# Fitting a minibinder to a DUF6980 family protein

An exposed strand edge poses a chemical problem: its backbone needs hydrogen-bond partners, while the side chains around it mix greasy surface with charges that are costly to strip of water. A 66-residue minibinder faced such a site on a DUF6980 family protein from an unclassified Microbacterium.

Target sequence: MDENDVMVPGTDATDPHSCPMMSTMVADPRFAVRYTPRDRSYAIEERGDHAPGDLRVVQRIDFCPWCGERLPTDLSEQWWDAVDRVTGGAYELGDPLTSLPEQYRTDAWWRGRFDDEGNPVLGPEP

Starting binder: QYYYLRWGGQYLPLNGPGPVNEKSKARLKRAVDKFKDEPEIHERLKEAVRFMDKLEEVYKNLPANQ

The two are predicted to dock like this:
């Protein structure tokens, strides 16, 4: 049982892009397209077994290959900015995610706080 | 905007804004130094730096920059 991620199976969780084909493809491990909720990132990843440390370059996509719509902007840069702010700049590449507050390991840190262009939405922080 | 370094759940944007993400390049170079005694990881981090340098070179040579 994983209580830390209860909202994912809940009724309130929504994908940021509503294309049924994209939703199907990112859920199917046979295909190389992936969605990473923490960064709101859609990307093409190399399939296969597995360097130690799982360190690789991946390619982000800006448009859905099936419906042609522009995807919401990925938030990886905003994530690093937020993590820098919370840790006073102490968090580095290669550091464990478990050293961060739990909300920065999921989509909780960004939900309702950024628009589709990656700009902050006015409102209080939780 | 197009490329990320993925490492154990971290996604480091390699380009954007601009042809190279300078904050990310600095983070990556610090990691290269930090992991110099772990040869496989060290080499992969250096490869990522070389990839960023190549992106910058390609961007510099685009017609819009001439």
């Amino acid at each position: 049982m994983d209580e830390n991620d209860v909202m994912v199976p809940g009724t309130d969780a929504t994908d940021p892009h509503s294309c049924p084909m994209m939703s199907t493809m990112v859920a199917d491990p046979r295909f190389a397209v992936r969605y990473t909720p923490r960064d709101r990132s859609y990307a093409i990843e190399e399939r296969g077994d597995h360097a130690p440390g799982d360190l690789r370059v991946v390619q982000r996509i800006d448009f859905c290959p099936w419906c042609g719509e522009r995807l919401p902007t990925d938030l990886s840069e905003q994530w690093w900015d937020a993590v820098d702010r919370v840790t006073g700049g102490a968090y580095e590449l290669g550091d464990p995610l478990t050293s961060l507050p739990e909300q920065y390991r999921t989509d909780a840190w960004w939900r309702g706080r950024f628009d589709d262009e990656g700009n902050p939405v006015l409102g209080p922080e939780p | 905007q197009y490329y990320y370094l993925r490492w154990g759940g971290q996604y480091l944007p390699l380009n954007g804004p601009g042809p190279v993400n300078e904050k990310s390049k600095a983070r990556l170079k610090r990691a290269v130094d930090k992991f110099k005694d772990e040869p496989e990881i060290h080499e992969r981090l250096k490869e990522a730096v070389r990839f960023m340098d190549k992106l910058e070179e390609v961007y510099k040579n685009l017609p819009a920059n001439q």

The binder's first strand paired with target Arg56, Val58 and Arg60, while its second strand and first helix lay against target Trp80 and Leu93. All structures and binding effects were computed, not measured.

## Gly27, Ala40 and Arg45

The first candidate had glycine in place of binder Arg27, alanine in place of Glu40 and arginine in place of Leu45. Arg27 had packed against target Trp80 and paired with Asp84, Glu40 had grazed target Pro52, and Leu45 had touched target Leu55.

Together, these mutations seemed to hurt predicted binding severely. No reliable pose emerged, so contacts could not explain why, although glycine may have loosened its helix.

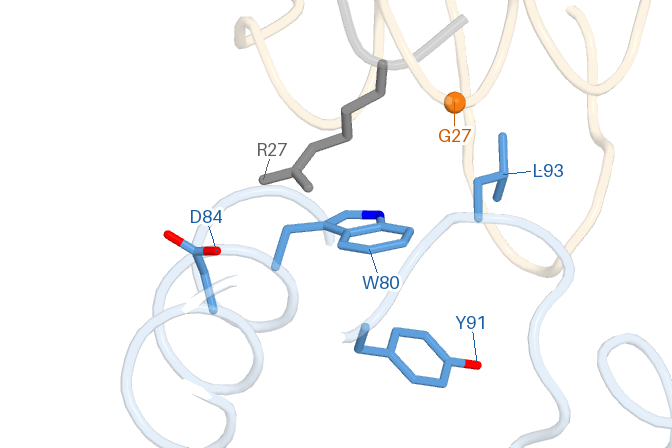
Glycine (orange) in place of binder Arg27 (gray), with target residues including Trp80 and Asp84 in blue. Throughout, dashed lines are the polar contacts of just the one model drawn; the text counts only contacts that most of the models share.

## Ala21

Alanine went in place of binder Asn21, a loop residue hydrogen-bonded to target Glu77.

The variant was predicted to bind less tightly than the running best. Ala21 made no lasting contact, and binder Pro13 left target Ser76 and Glu77, suggesting that the amide had anchored this region.

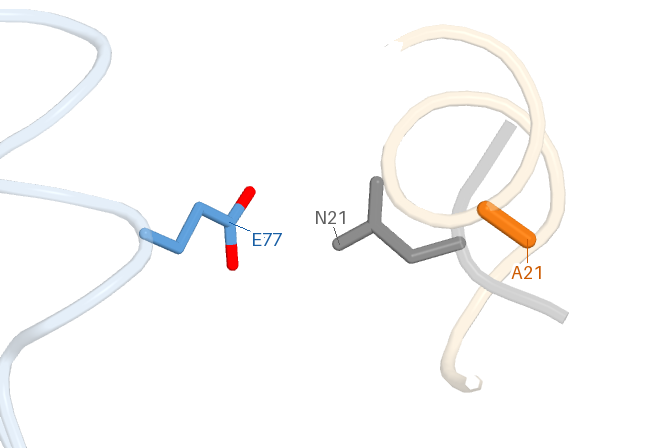
Alanine in place of binder Asn21, with target Glu77.

## Trp3 and Met35

This candidate carried tryptophan in place of Tyr3, which had rested on target Val57 and Gln59, and methionine in place of Phe35, which had brushed target Leu93 and Gly94.

The computed verdict was destabilizing for binding. Trp3 added target Val58, while Met35 found no stable partner and binder Leu5 left target Arg56. The contacts offered no clear explanation.

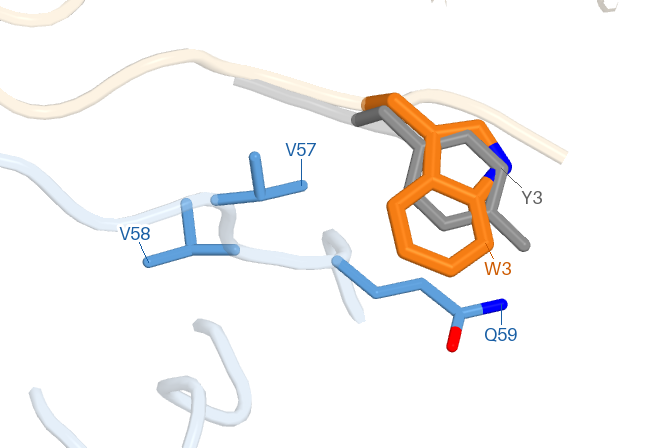
Tryptophan in place of binder Tyr3, with target Val57, Val58 and Gln59.

## Trp10, Tyr27 and Asn30

Tryptophan went in place of Gln10, tyrosine in place of Arg27 and asparagine in place of Arg30. Gln10 had hydrogen-bonded to target Tyr91 and the backbone of Glu92, Gly94 and Asp95; the arginines had paired with target Asp84 and Glu92, respectively.

For predicted binding, the combination was highly detrimental. The binder could not be placed reliably, perhaps because so much polar pairing was removed at once.

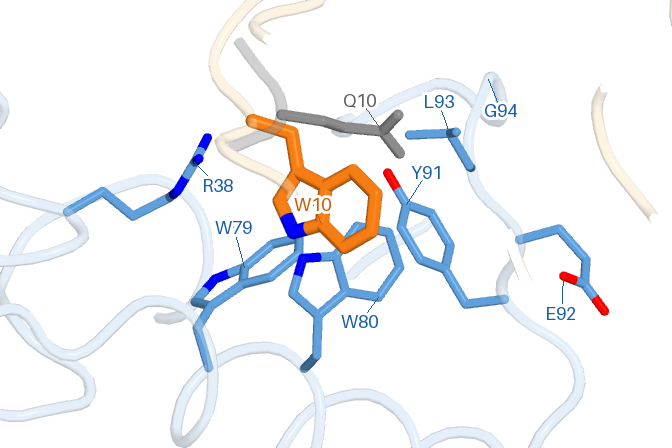
Tryptophan in place of binder Gln10, overlaid on the earlier pose, with target Trp80, Tyr91 and Glu92.

## Arg10 and Met44

Arginine in place of Gln10, the partner of that target loop, accompanied methionine in place of Arg44, which had touched target Ala51 and Leu55.

The pair disfavored modelled binding. Arg10 kept hydrogen bonds to target Tyr91 and Asp95 but lost those to Glu92 and Gly94, and Met44 kept the packing but lost a bond to the target's Leu55 backbone. Either loss could have mattered.

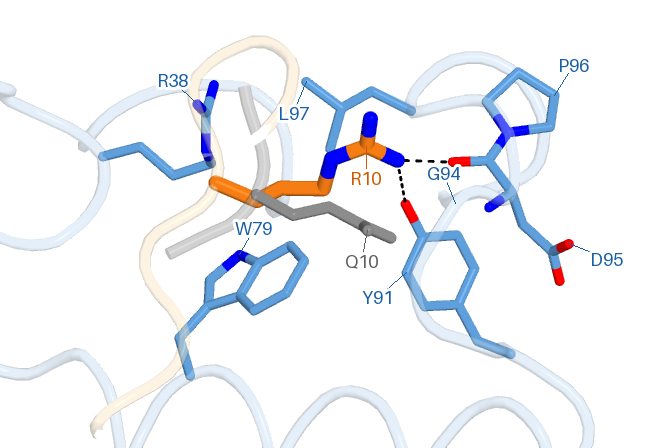
Arginine in place of binder Gln10, with target Trp79, Tyr91, Asp95 and Leu97.

## Ala11, Arg34 and Val40

Alanine went in place of Tyr11, arginine in place of Lys34 and valine in place of Glu40. The old residues had, respectively, touched target Thr36, paired with Asp95 and grazed Pro52.

These mutations seemed to help predicted binding, and the candidate became the running best. Ala11 retained a backbone hydrogen bond to target Trp80, and Val40 made no lasting contact. Arg34 kept the salt bridge and also bonded to the target's Leu93 backbone, a possible advantage of its branched guanidinium group, though no mutation was isolated.

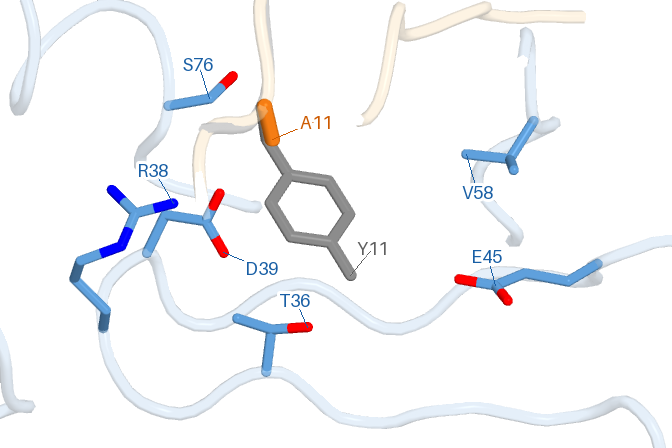
Alanine in place of binder Tyr11, with target Thr36, Arg38 and Asp39.

## Phe7 and Asn10

Phenylalanine went in place of Trp7, which had lain against target Leu55, Leu93 and Gly94, and asparagine in place of the loop-binding Gln10.

The modelled complex was less tight than the running best. Phe7 preserved those contacts and added target Gly53, but Asn10 lost the bonds to target Glu92 and Asp95. The shorter amide may have lacked reach, although the smaller ring could also have contributed.

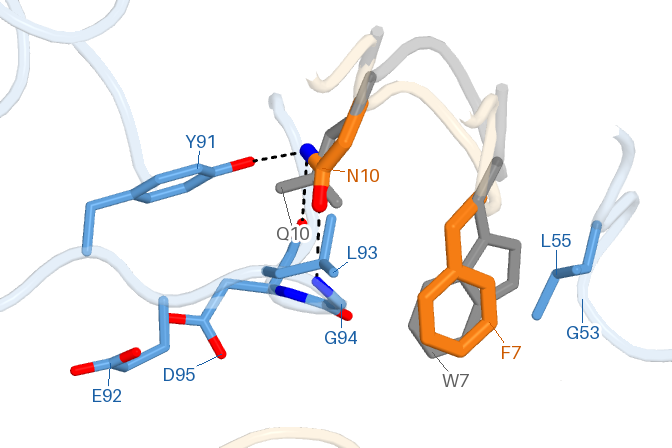
Asparagine and phenylalanine in place of binder Gln10 and Trp7, with target Leu55 and Tyr91 through Asp95.

## Asp2, Trp27 and Tyr51

Aspartate went in place of Tyr2, tryptophan in place of Arg27 and tyrosine in place of Phe51. Tyr2 had contacted target Arg60, Arg27 target Trp80 and Asp84, and Phe51 target Val57.

The combination was computed to be strongly destabilizing for binding. Asp2 paired with target Arg60 but approached negatively charged Asp62, Trp27 packed without the salt bridge, and Tyr51 kept its contact. Poorer charge matching was a plausible cause.

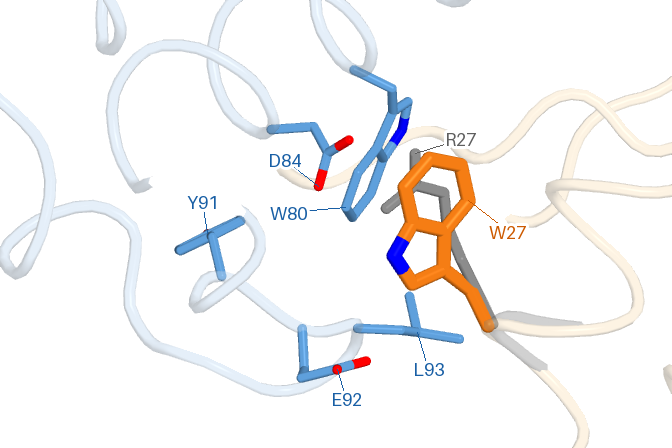
Tryptophan in place of binder Arg27, with target Trp80, Asp84 and Glu92.

## Thr11 and Pro48

Threonine went in place of Ala11, whose backbone had bonded to target Trp80, and proline in place of Ala48, which had lacked a steady partner.

As far as predicted binding went, the pair was beneficial, and both were carried forward. Thr11 added a hydrogen bond to target Asp39, Pro48 packed against target Leu55, and binder Leu28 reached target Leu93. Either polar or nonpolar gains could have been responsible.

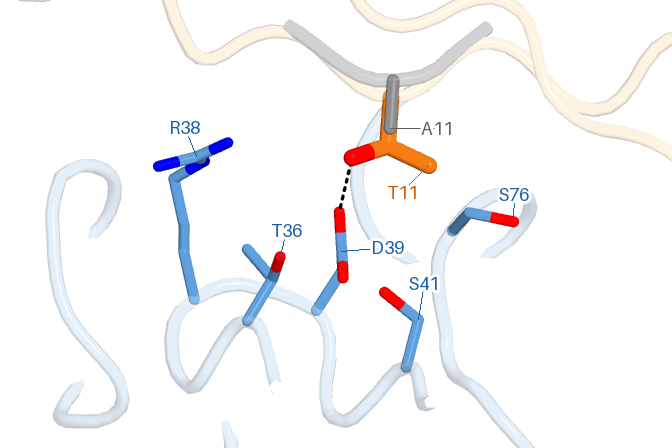
Threonine in place of binder Ala11, with target Asp39 and Ser76.

## His6, Lys34 and Leu44

Histidine went in place of Arg6, lysine in place of Arg34 and leucine in place of Arg44. Arg6 had bonded to target Thr36, Ser41 and Glu45, and Arg34 to target Leu93 and Asp95; Arg44 had only skimmed target Pro52 and Leu55.

The set strongly disfavored modelled binding. His6 lost those polar links, Lys34 kept its predecessor's, and Leu44 had no stable contact. Binder Gln10 and Thr11 also lost contacts, suggesting a wider disturbance.

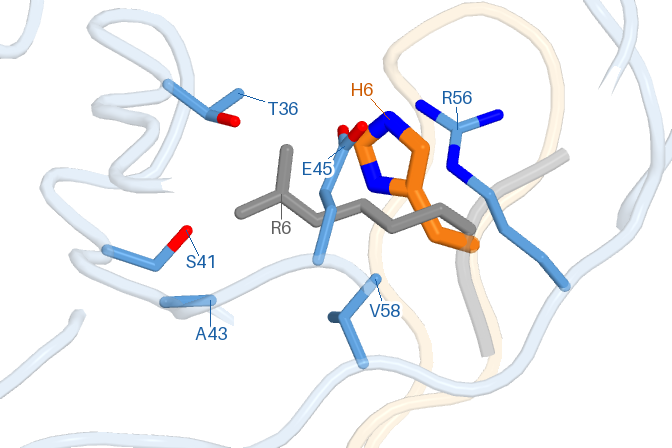
Histidine in place of binder Arg6, with target Thr36, Ser41 and Glu45.

## Gly5

Glycine went in place of Leu5, which had packed against target Leu55 and Arg56.

The mutation seemed to hurt predicted binding. Gly5 lost both contacts, the pose shifted, and binder Tyr2 no longer paired with target Arg60. Leucine had probably both supplied packing and steadied the strand.

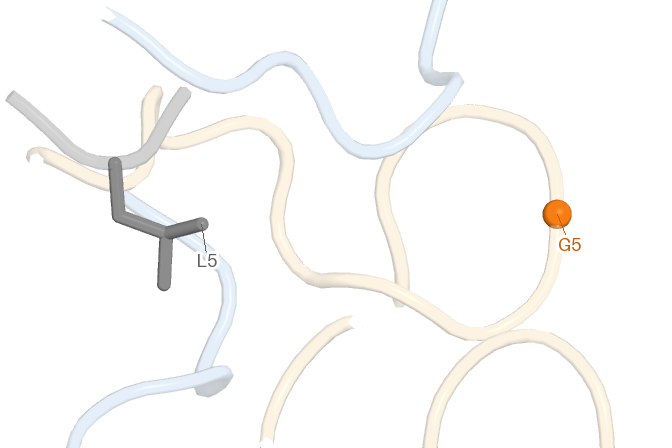
Glycine in place of binder Leu5, with the old binder overlaid on the new pose.

## Phe4

Phenylalanine went in place of Tyr4, which had nestled among target Ser41, Ala43, Val58, Arg60 and Asp74, hydrogen-bonding to the aspartate.

The variant was predicted to bind more tightly and became the running best. Phe4 kept the packing and backbone pairing without the bond to Asp74. The hydroxyl had perhaps cost more to remove from water than that bond repaid.

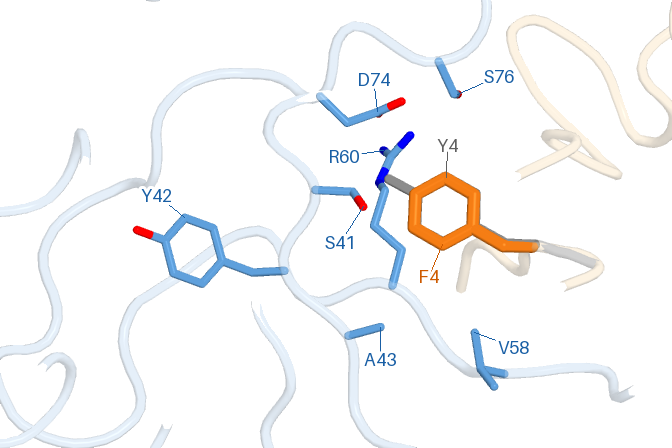
Phenylalanine in place of binder Tyr4, with target Ala43, Val58, Arg60 and Asp74.

## Ile5, Gln6 and Asp34

Isoleucine went in place of Leu5, glutamine in place of Arg6 and aspartate in place of Arg34. Their respective target partners had included Leu55 and Arg56, Thr36 and Ser41, and Leu93 and Asp95.

The predicted effect on binding was destabilizing. Ile5 lost target Arg56, Gln6 lost target Ser41, and Asp34 disengaged. Repulsion from target Asp95 was one possible contributor.

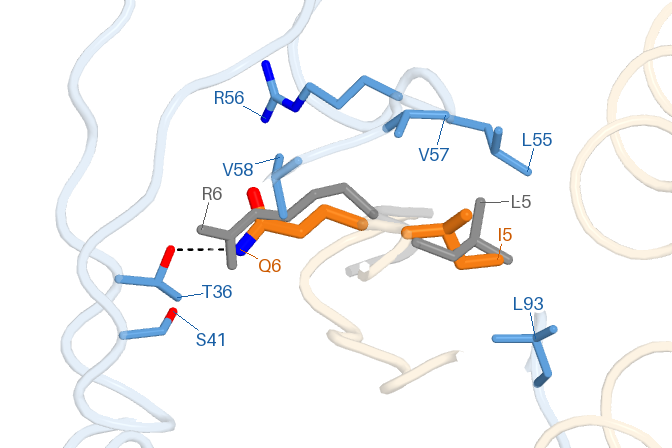
Glutamine and isoleucine in place of binder Arg6 and Leu5, with target Thr36, Ser41, Leu55 and Arg56.

## Tyr4 and Lys34

Tyrosine returned in place of Phe4, which had packed beside target Asp74, and lysine in place of Arg34, which had bonded to target Leu93 and Asp95.

For modelled binding, the reversal was detrimental. Tyr4 regained its hydrogen bond to Asp74, while Lys34 kept only the salt bridge. This fitted the earlier preference for phenylalanine and left lysine's share uncertain.

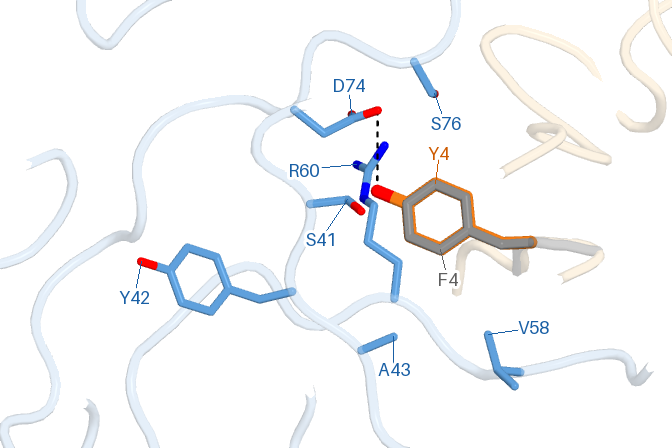
Tyrosine in place of binder Phe4, with target Val58, Arg60 and Asp74.

## His6

Histidine alone went in place of Arg6, which had bonded to target Thr36 and Ser41 while lying near positively charged Arg56.

The mutation had a roughly neutral influence on predicted binding and was not kept. His6 preserved the backbone pairing and bonded to target Glu45 instead. That bond and reduced repulsion may have offset the losses.

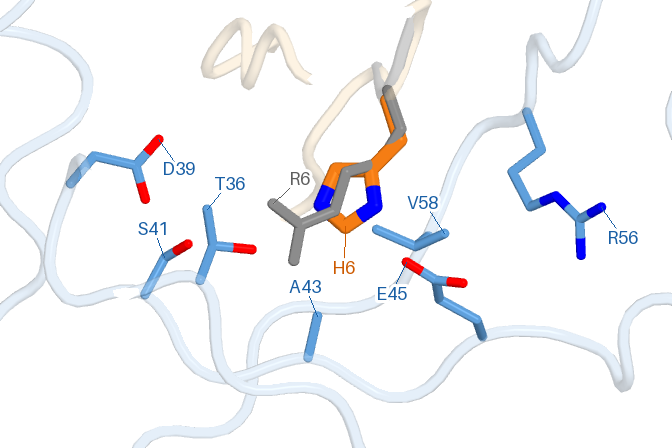
Histidine in place of binder Arg6, with target Glu45, Arg56 and Val58.

## His6 and Leu44

Histidine in place of Arg6, the partner of target Thr36 and Ser41, was joined by leucine in place of Arg44, which had brushed target Asp54 and Leu55.

The pair seemed to hurt predicted binding greatly. Leu44 met target Val57, His6 made no bond to target Glu45, and binder Gln10 and Thr11 again lost contacts. Since histidine alone was tolerated, the result implicated Leu44, at least alongside His6, although arginine's light contacts did not explain so large an effect.

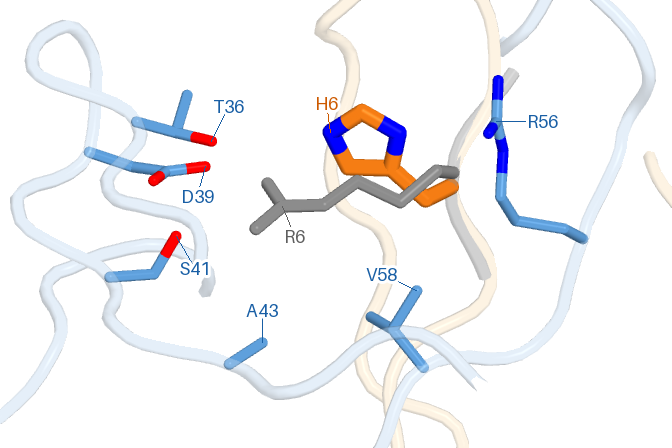
Histidine in place of binder Arg6, with target Thr36, Ser41 and Arg56.

## What the target asked of a binder

The best design overall carried phenylalanine in place of Tyr4, threonine in place of Tyr11, arginine in place of Lys34, valine in place of Glu40 and proline in place of Ala48. Its interface was modelled with confidence, and its predicted binding was far better than the starting design's.

Final binder: QYYFLRWGGQTLPLNGPGPVNEKSKARLKRAVDRFKDEPVIHERLKEPVRFMDKLEEVYKNLPANQ

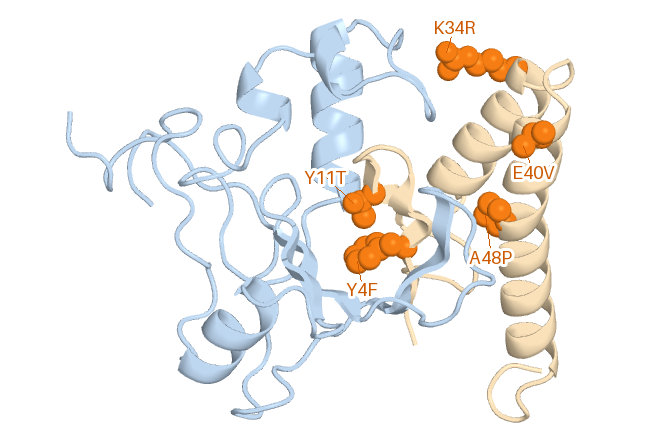
The final complex, with the target pale blue, the binder pale orange and the mutated side chains as orange spheres.

The predictions favored a binder strand paired through positions 2, 4 and 6, with phenylalanine at 4 and leucine at 5; position 6 accepted arginine or histidine. They favored glutamine at 10, reaching the target loop from Tyr91 to Asp95, and asparagine at 21, facing target Glu77. With evidence only from combined mutations, they also favored a small polar residue at 11, nonpolar packing against target Leu55 from 7, 45 and 48, and arginines at 27, 30 and 34 opposite target Asp84, Glu92 and Asp95.

The predictions disfavored glycine at binder position 5 and a ring hydroxyl at 4, along with combinations that replaced binder Gln10, Arg27 or Arg44 or brought acidic side chains toward the target's aspartates.